# Reading a Nanobody Interface on a Haloarchaeal Regulator

The target is a putative transcriptional regulator from Halobacteriales, perhaps only one domain of it. The binder is a nanobody, and both chains are numbered sequentially from the first residue shown.

Target sequence: MAEADHSSARDDEATTNDRFDDLVVDEGPTLDNALTCVFDIHHHEVRTYNALLDRPASTVAELSAELDRDRSNVNRSLATLREKGLARRERRLLDGGGHVYQYSATPLSETRELLHDTLEAWATTAHEEIETFDPSP

Starting binder sequence: EVQLVESGGGVVQPGGSLRLSCVASRIKVSSRPMAWYRQTPGNQRDWLATILTSGRTRYADSVKGRFTVSRDNAKNTVYLQMNSLRPEDTALYYCRDYVFDYWGQGTLVTVSS

Here is the predicted structure of the unmutated complex.
Amino acid sequence: MAEADHSSARDDEATTNDRFDDLVVDEGPTLDNALTCVFDIHHHEVRTYNALLDRPASTVAELSAELDRDRSNVNRSLATLREKGLARRERRLLDGGGHVYQYSATPLSETRELLHDTLEAWATTAHEEIETFDPSP
Amino acid sequence: EVQLVESGGGVVQPGGSLRLSCVASRIKVSSRPMAWYRQTPGNQRDWLATILTSGRTRYADSVKGRFTVSRDNAKNTVYLQMNSLRPEDTALYYCRDYVFDYWGQGTLVTVSS
């Protein structure tokens, strides 16, 4: 009985430590995770951003083939990236009188700068909120 | 409540200039990156310019050299100076706070001859 209680207490502490270790090991900080946390973008947007870093000036058709996603889903991810300032679009006129859009990622150095600036500002704001937190209404 | 209020829009001829203002309440524009966007009907908002906490600026290629983002910390205001305006600059212009992802209501710019 006492050994089970001690083992249970150890299990609780080990479970807590295991969860902490799992968070550190399984979800360590990566650029993908930072983009998700700071910009509120998801897996498909991150994949699309990385594809644009690798191949600037891509069309939707090229991205659709590369990412193995249909065009409407790729367009949706591109729209999100443009709204977050992570991608830009240029129109290229075709010889036949039509046009096509080409997309490029915000250069990684500029994305890093905005990420750092936003994260630092967010952290400062969060500290101020923590200092003034009062659970009585 | 945090509010961003854009103003300064209007009707101008091609080649003209306008200065847009974005006045913020309950946040300091100097303490976070701020940005300008624009939107035409049926389209999403397009990023135009960002001013970082450091004061360093970035611009979309379509406006680089014609638009300048700045701020006046004493007035808690971010500006967009727009020169050499073109008909394709006709849009609703928005100010944005990156930290809380707040947006203003927008101010309309119409460039027509």

Every structure and every outcome below is computed; nothing has been measured at the bench.

The site on the target is largely helical. One stretch offers E110, E113, L114, D117 and T118, followed by A121, W122 and T125. Beside it lie R82, E83, K84 and G85, then the strand residues R88, R89 and E90. The surface therefore mixes acids, bases and a few greasy patches. In the starting model, the binder's CDR1 and CDR2 face the acidic helix, CDR3 reaches both L114 and W122, and framework residues such as Y37, Q44, R45 and D46 meet the stretch from A79 to E83.

Each round tests a replacement in the best design so far, the incumbent. Try to answer each question before reading on.

## Round 1: P33->Y

The binder's P33, in CDR1, packs against the target's L114, D117 and T118. What happens when a large aromatic side chain takes its place?

Prediction: the modelled interface deteriorates badly, and the incumbent stays. With Y33 the model no longer settles on a trustworthy placement, so the proline's three contacts have no readable successors. The contacts alone do not say why.

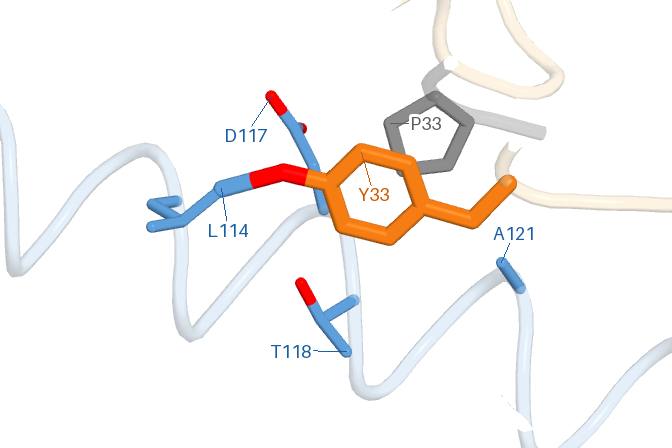
P33->Y in close-up, with the old side chain gray, the new one orange and target residues L114, D117, T118 and A121 blue. Each close-up shows one of several predicted models, with close polar atoms joined by dashes; only those that persist from model to model count as bonds in the text.

## Round 2: L52->W

L52, in the binder's CDR2, packs on the target's E113, L114 and D117. Does a bigger, aromatic side chain serve better here?

Prediction: the replacement is strongly disfavored by the calculation, and the incumbent stays. W52 still packs on the same three target residues. The only recorded loss is elsewhere, where the binder's Q44 no longer packs on the target's R82. That seems too little to explain so large a drop; the tryptophan's bulk may be part of it, but this is a guess.

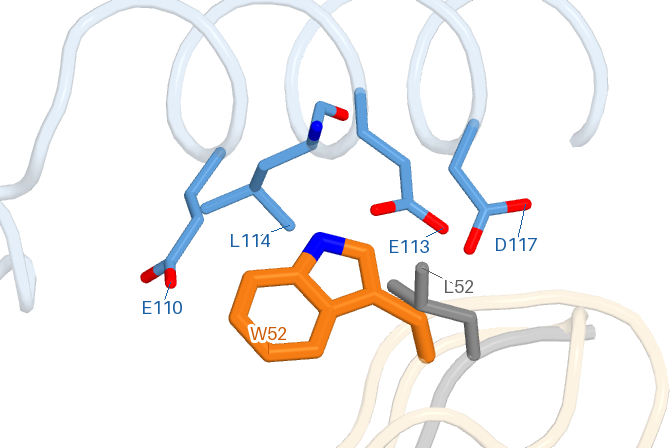
L52->W in close-up, with target residues E110, E113, L114 and D117.

## Round 3: Y98->R

Y98, in the binder's CDR3, packs on the target's L114. Can a long, positively charged side chain replace it?

Prediction: the design is much less likely to bind, by the model, and the incumbent stays. No dependable placement emerges with R98, so its new contacts cannot be read. A likely reason is that a charged group is a poor substitute for an aromatic ring against greasy L114.

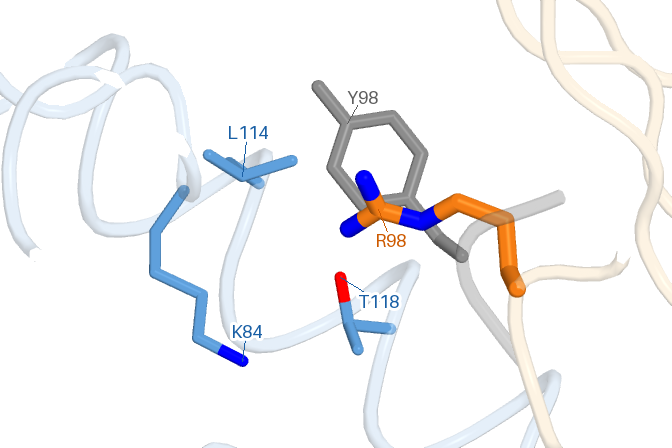
Y98->R in close-up, with target residues K84, L114 and T118.

## Round 4: R96->H

R96, in the binder's CDR3, uses its side chain to hydrogen-bond the backbone of the target's E83, but it also lies near K84, which carries the same charge. What does histidine do here?

Prediction: predicted binding is improved, and this design becomes the new incumbent. H96 makes no lasting contact with the target, so the gain does not come from a new bond. It probably reflects relief from the repulsion between arginine and K84, since histidine is mostly uncharged at neutral pH.

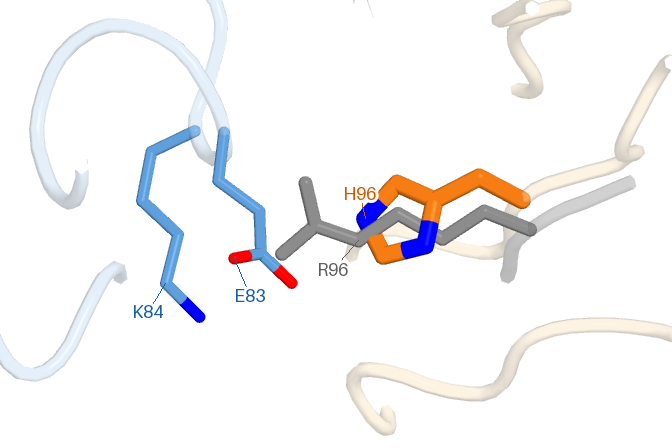
R96->H in close-up, with target residues E83 and K84.

## Round 5: D101->Y

D101, near the end of the binder's CDR3, forms a salt bridge with the target's K84. What if an uncharged aromatic residue stands there instead?

Prediction: predicted binding is essentially unchanged, and the incumbent stays. Y101 gives up the salt bridge but packs on K84. Perhaps the packing roughly pays for the lost charge pairing.

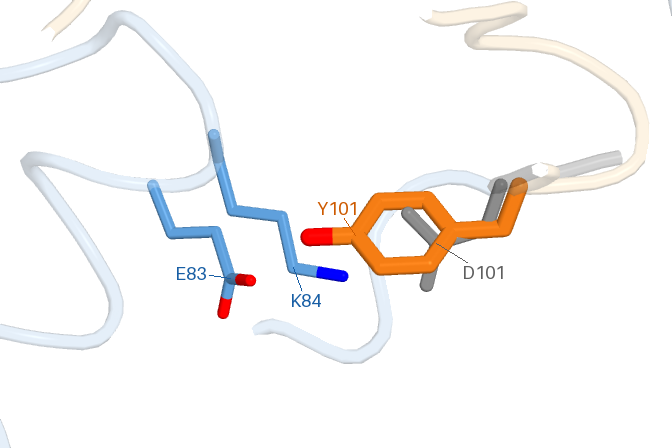
D101->Y in close-up, with target residues E83 and K84.

## Round 6: T53->K

T53, in the binder's CDR2, hydrogen-bonds the target's D117 through both its backbone and its side chain. The neighborhood is acidic. Does a lysine profit from that?

Prediction: the modelled interface deteriorates, and the incumbent stays. K53 keeps the backbone bond, packs on D117 and gains a salt bridge with the target's E120. However, the whole pose shifts. The binder's Y37 loses its packing on E83 and its side-chain bonds to the backbones of E83 and G85, while W47 gains a backbone bond to E83 and packing on K84. The binder's D46 also ends up near E83, and this meeting of like charges may contribute to the loss.

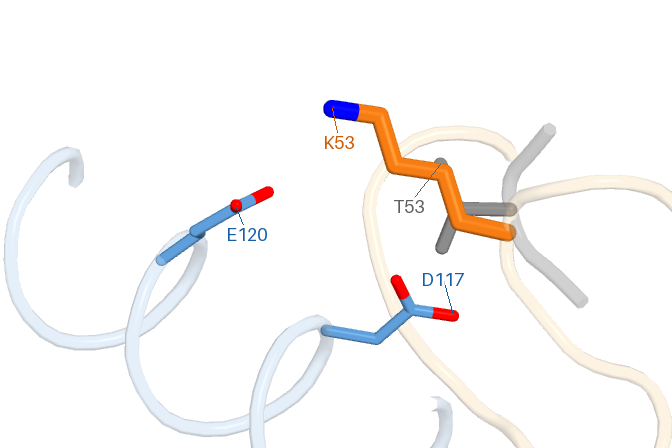
T53->K in close-up, with target residues D117 and E120.

## Round 7: R58->Y

R58, in the binder's CDR2, packs on the target's E110 and forms a salt bridge with E113. Is a tyrosine, with no charge to offer, a fair exchange?

Prediction: the replacement is favored by the calculation, and the design becomes the new incumbent. Y58 packs on both E110 and E113 and hydrogen-bonds E113, while the binder's Y98 gains packing on the target's K84. It appears that a neutral polar side chain can satisfy this acidic spot without a full salt bridge.

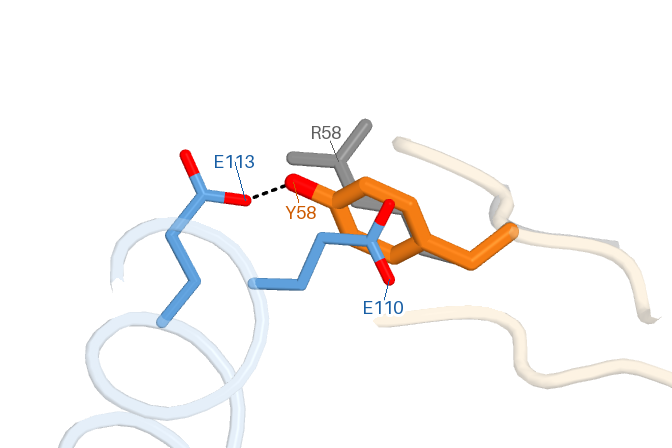
R58->Y in close-up, with target residues E110 and E113.

## Round 8: P33->L

The binder's P33 still packs on the target's L114, D117 and T118. Would leucine, also greasy but more flexible, hold the same place?

Prediction: the design is far less likely to bind, by the model, and the incumbent stays. As with tyrosine, no reliable placement results, and the proline's contacts cannot be traced. Leucine is greasy too, so greasiness alone evidently does not meet the need here.

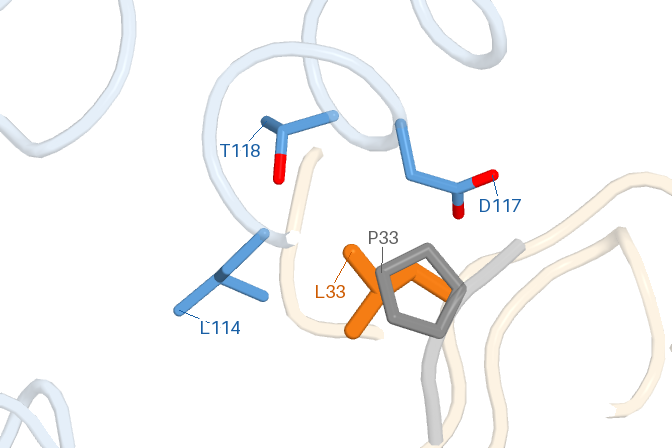
P33->L in close-up, with target residues L114, D117 and T118.

## Round 9: Y58->N

Y58, in the binder's CDR2, packs on the target's E110 and E113 and hydrogen-bonds E113. How much of this survives in a small amide side chain?

Prediction: predicted binding holds about level, and the incumbent stays. N58 keeps the bond to E113 and the packing on E110, but not the packing on E113. The binder's Y98 also loses its packing on K84. The retained polar contact may be what matters most.

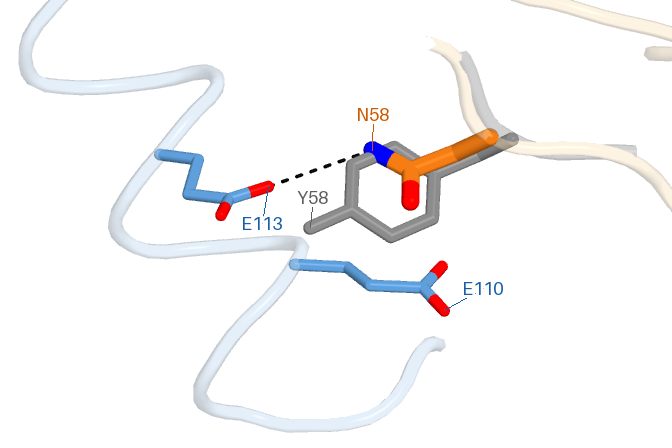
Y58->N in close-up, with target residues E110 and E113.

## Round 10: D101->W

In the incumbent, the binder's D101 pairs with the target's K84 but also sits near E83, a like charge. Can tryptophan do better?

Prediction: predicted binding is reduced, and the incumbent stays. W101 packs on the target's F39 and K84, while the binder's Y98 loses its packing on K84. The gained packing evidently does not compensate. Tryptophan's size may be the difficulty, since the smaller tyrosine came out level in an earlier background.

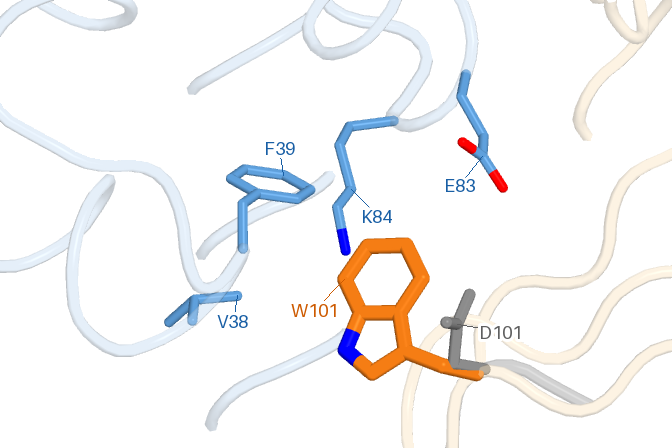
D101->W in close-up, with target residues V38, F39, E83 and K84.

## Round 11: F100->L

F100, in the binder's CDR3, packs on the target's T125. Is the aromatic ring needed?

Prediction: the calculation sees no real difference, and the incumbent stays. L100 has only marginal contact with T125, and the binder's Y98 loses its packing on K84. At the same time, the binder's D101 is no longer close to the like-charged E83, which may offset some of the loss.

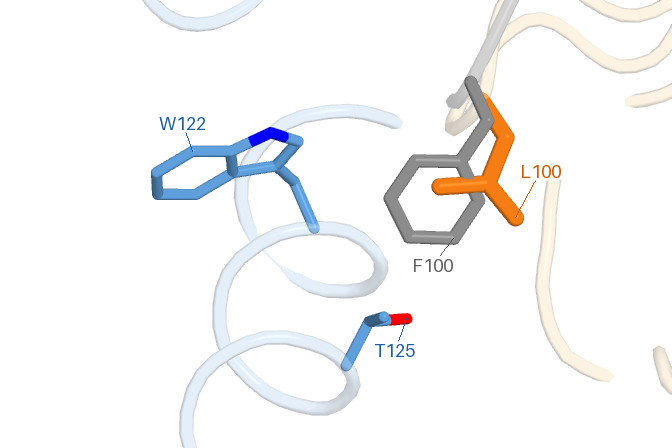
F100->L in close-up, with target residues W122 and T125.

## Round 12: P33->V

Valine is compact and greasy, close to proline in size. Can it stand in for the binder's P33 against the target's L114, D117 and T118?

Prediction: the replacement is heavily disfavored by the calculation, and the incumbent stays. V33 packs on D117 and T118 but loses L114. Elsewhere, the binder's Y37 loses its side-chain bond to the backbone of G85, and Q44 loses its packing on R82. Proline's ring restrains its own backbone, as no other side chain does, and that may be what the loop needs.

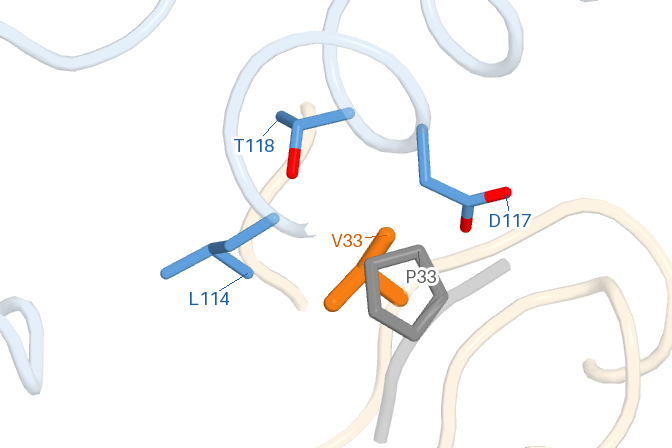
P33->V in close-up, with target residues L114, D117 and T118.

## Round 13: R56->S

R56, in the binder's CDR2, forms a salt bridge with the target's E113. What does it cost to remove that charge?

Prediction: predicted binding is about the same, and the incumbent stays. S56 has no lasting contact with the target. The salt bridge seems to be worth little here, perhaps because the binder's Y58 already hydrogen-bonds E113.

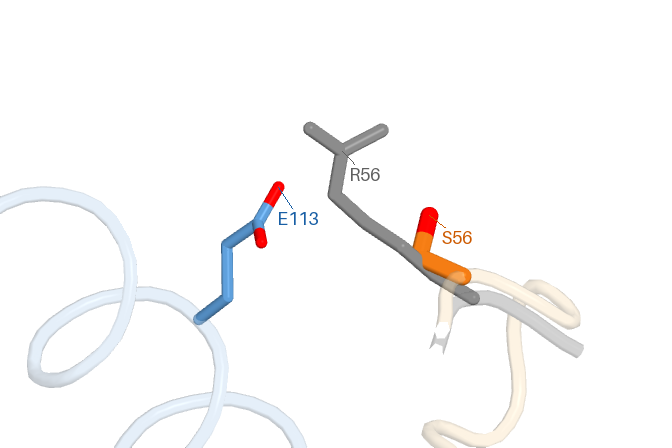
R56->S in close-up, with target residue E113.

## Round 14: Y58->H

The binder's Y58 faces the target's E110 and E113 again. Does histidine, a smaller aromatic ring, change the balance?

Prediction: the modelled interface neither gains nor loses noticeably, and the incumbent stays. H58 packs on E110 and hydrogen-bonds E113, giving up only the packing on E113. This again suggests that a polar partner for E113 suffices.

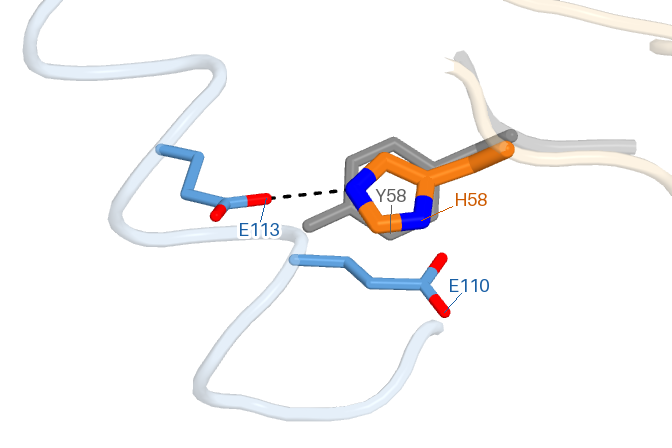
Y58->H in close-up, with target residues E110 and E113.

## Round 15: D101->Y

This replacement came out level in Round 5, when position 58 was still arginine. The incumbent now carries Y58, and the binder's D101 lies near the target's E83 while pairing with K84. Does the new background matter?

Prediction: the design is more likely to bind, by the model, and becomes the new incumbent. Y101 packs on both E83 and K84 and hydrogen-bonds the binder's own N43. The binder's Q44 gains a backbone bond to R89, and the side chain of Y37 trades its contacts with E83 and G85 for a bond to the backbone of R82. Removing the repulsion between D101 and E83 probably helps.

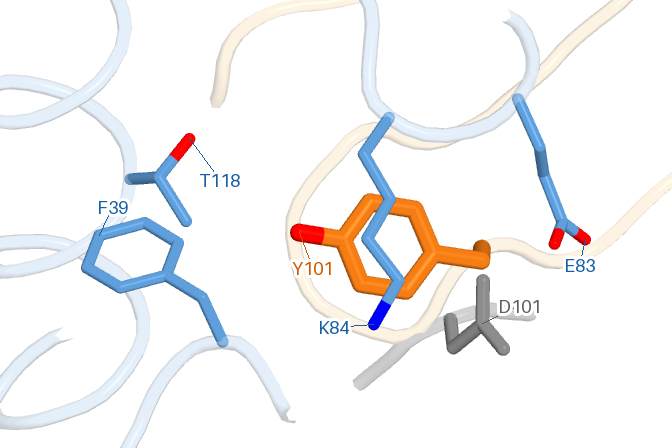
D101->Y in close-up, with target residues F39, E83, K84 and T118.

## Round 16: V99->Y

V99, in the binder's CDR3, packs on the target's A121 and W122. Would an aromatic residue make more of W122?

Prediction: the modelled interface deteriorates, and the incumbent stays. Y99 packs on W122 but loses A121. The binder's F100 loses its own packing on W122, and Y98 loses a backbone bond to T118; the gain is W103 packing on E83. Tyrosine may simply be too large for this spot.

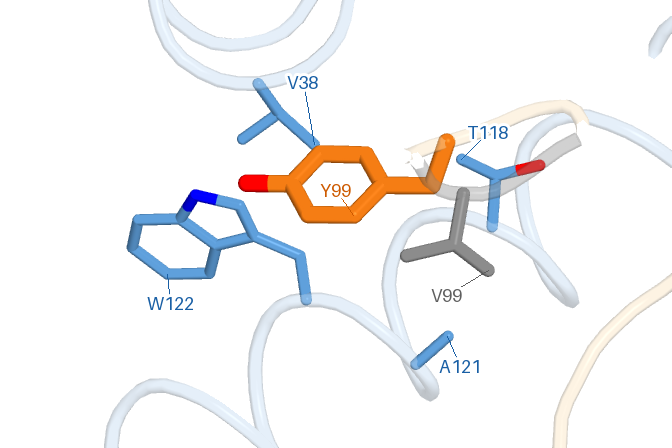
V99->Y in close-up, with target residues V38, T118, A121 and W122.

## Round 17: Y98->E

The binder's Y98 now packs on the target's K84, G85 and L114, and its backbone bonds T118. Could glutamate exploit nearby K84?

Prediction: the replacement is disfavored by the calculation, and the incumbent stays. E98 keeps the backbone bond but loses all the packing, and no salt bridge with K84 appears. The binder's Y101 also loses its packing on E83, though Y37 regains a side-chain bond to the backbone of E83 and V99 packs on T118. As with arginine, a charge seems ill suited to L114.

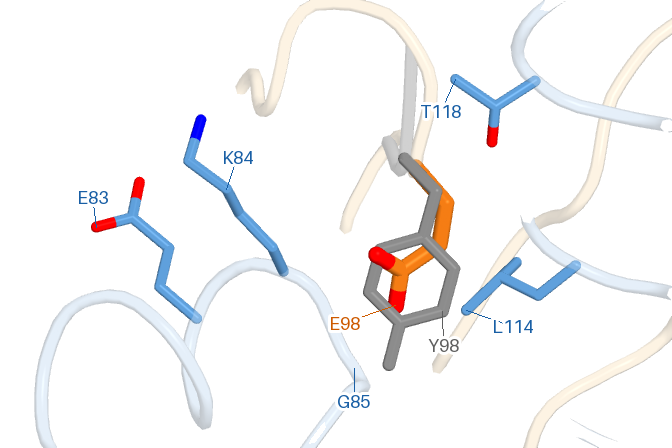
Y98->E in close-up, with target residues E83, K84, G85, L114 and T118.

## Round 18: L52->Y

The binder's L52 packs on the target's E113, L114 and D117. Tryptophan fared badly here; what about tyrosine, which is smaller and can hydrogen-bond?

Prediction: predicted binding is roughly unchanged, and the incumbent stays. Y52 hydrogen-bonds E110 and packs on E110, E113 and L114, but not D117. The binder's S54 gains a bond to E113 and V99 packs on T118. Against this, P33 loses its packing on T118, and Q44 and Y98 lose backbone bonds to R89 and T118. Gains and losses may cancel.

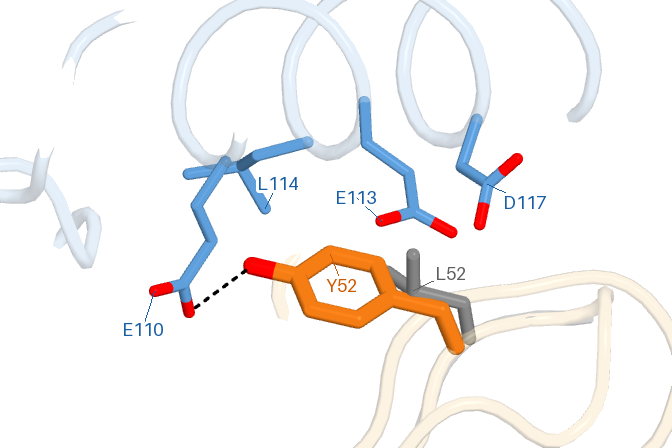
L52->Y in close-up, with target residues E110, E113, L114 and D117.

## The Resulting Design

The overall best is the incumbent from Round 15, carrying R96->H, R58->Y and D101->Y. The calculation favors it strongly over the starting design, with a confident modelled interface.

Final binder sequence: EVQLVESGGGVVQPGGSLRLSCVASRIKVSSRPMAWYRQTPGNQRDWLATILTSGRTYYADSVKGRFTVSRDNAKNTVYLQMNSLRPEDTALYYCHDYVFYYWGQGTLVTVSS

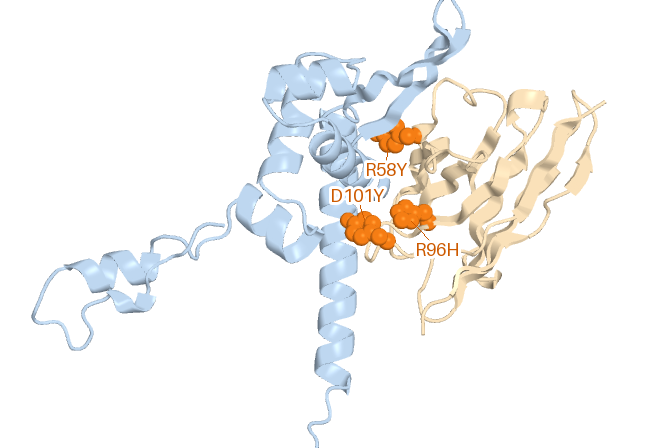
The whole final complex, with the target pale blue, the binder pale orange and the side chains that differ from the start shown as orange spheres.

## What This Target Wants from a Binder

The predictions favor keeping proline at binder position 33, against the target's L114, D117 and T118; tyrosine, leucine and valine all fare far worse. Position 98 calls for an uncharged aromatic side chain over L114, as both arginine and glutamate lose ground. Position 99 suits a compact greasy residue beside A121 and W122, and tyrosine is a poorer choice.

At position 52, leucine and tyrosine come out level, while tryptophan is best avoided. At position 58, facing E110 and E113, a neutral polar side chain serves well: tyrosine improves on arginine, and asparagine and histidine match it.

Near K84, avoid arginine at position 96; histidine is preferred. At position 101, tyrosine helps once Y58 is present but is neutral before, and tryptophan is disfavored. Threonine at position 53 is preferred to lysine, although the shifted pose blurs the cause.

Positions 56 and 100 are more forgiving, tolerating serine and leucine respectively. The broader lesson is that an added salt bridge or a larger ring is not a gain in itself. What the predictions reward is a side chain that fits its neighbors and avoids like charges.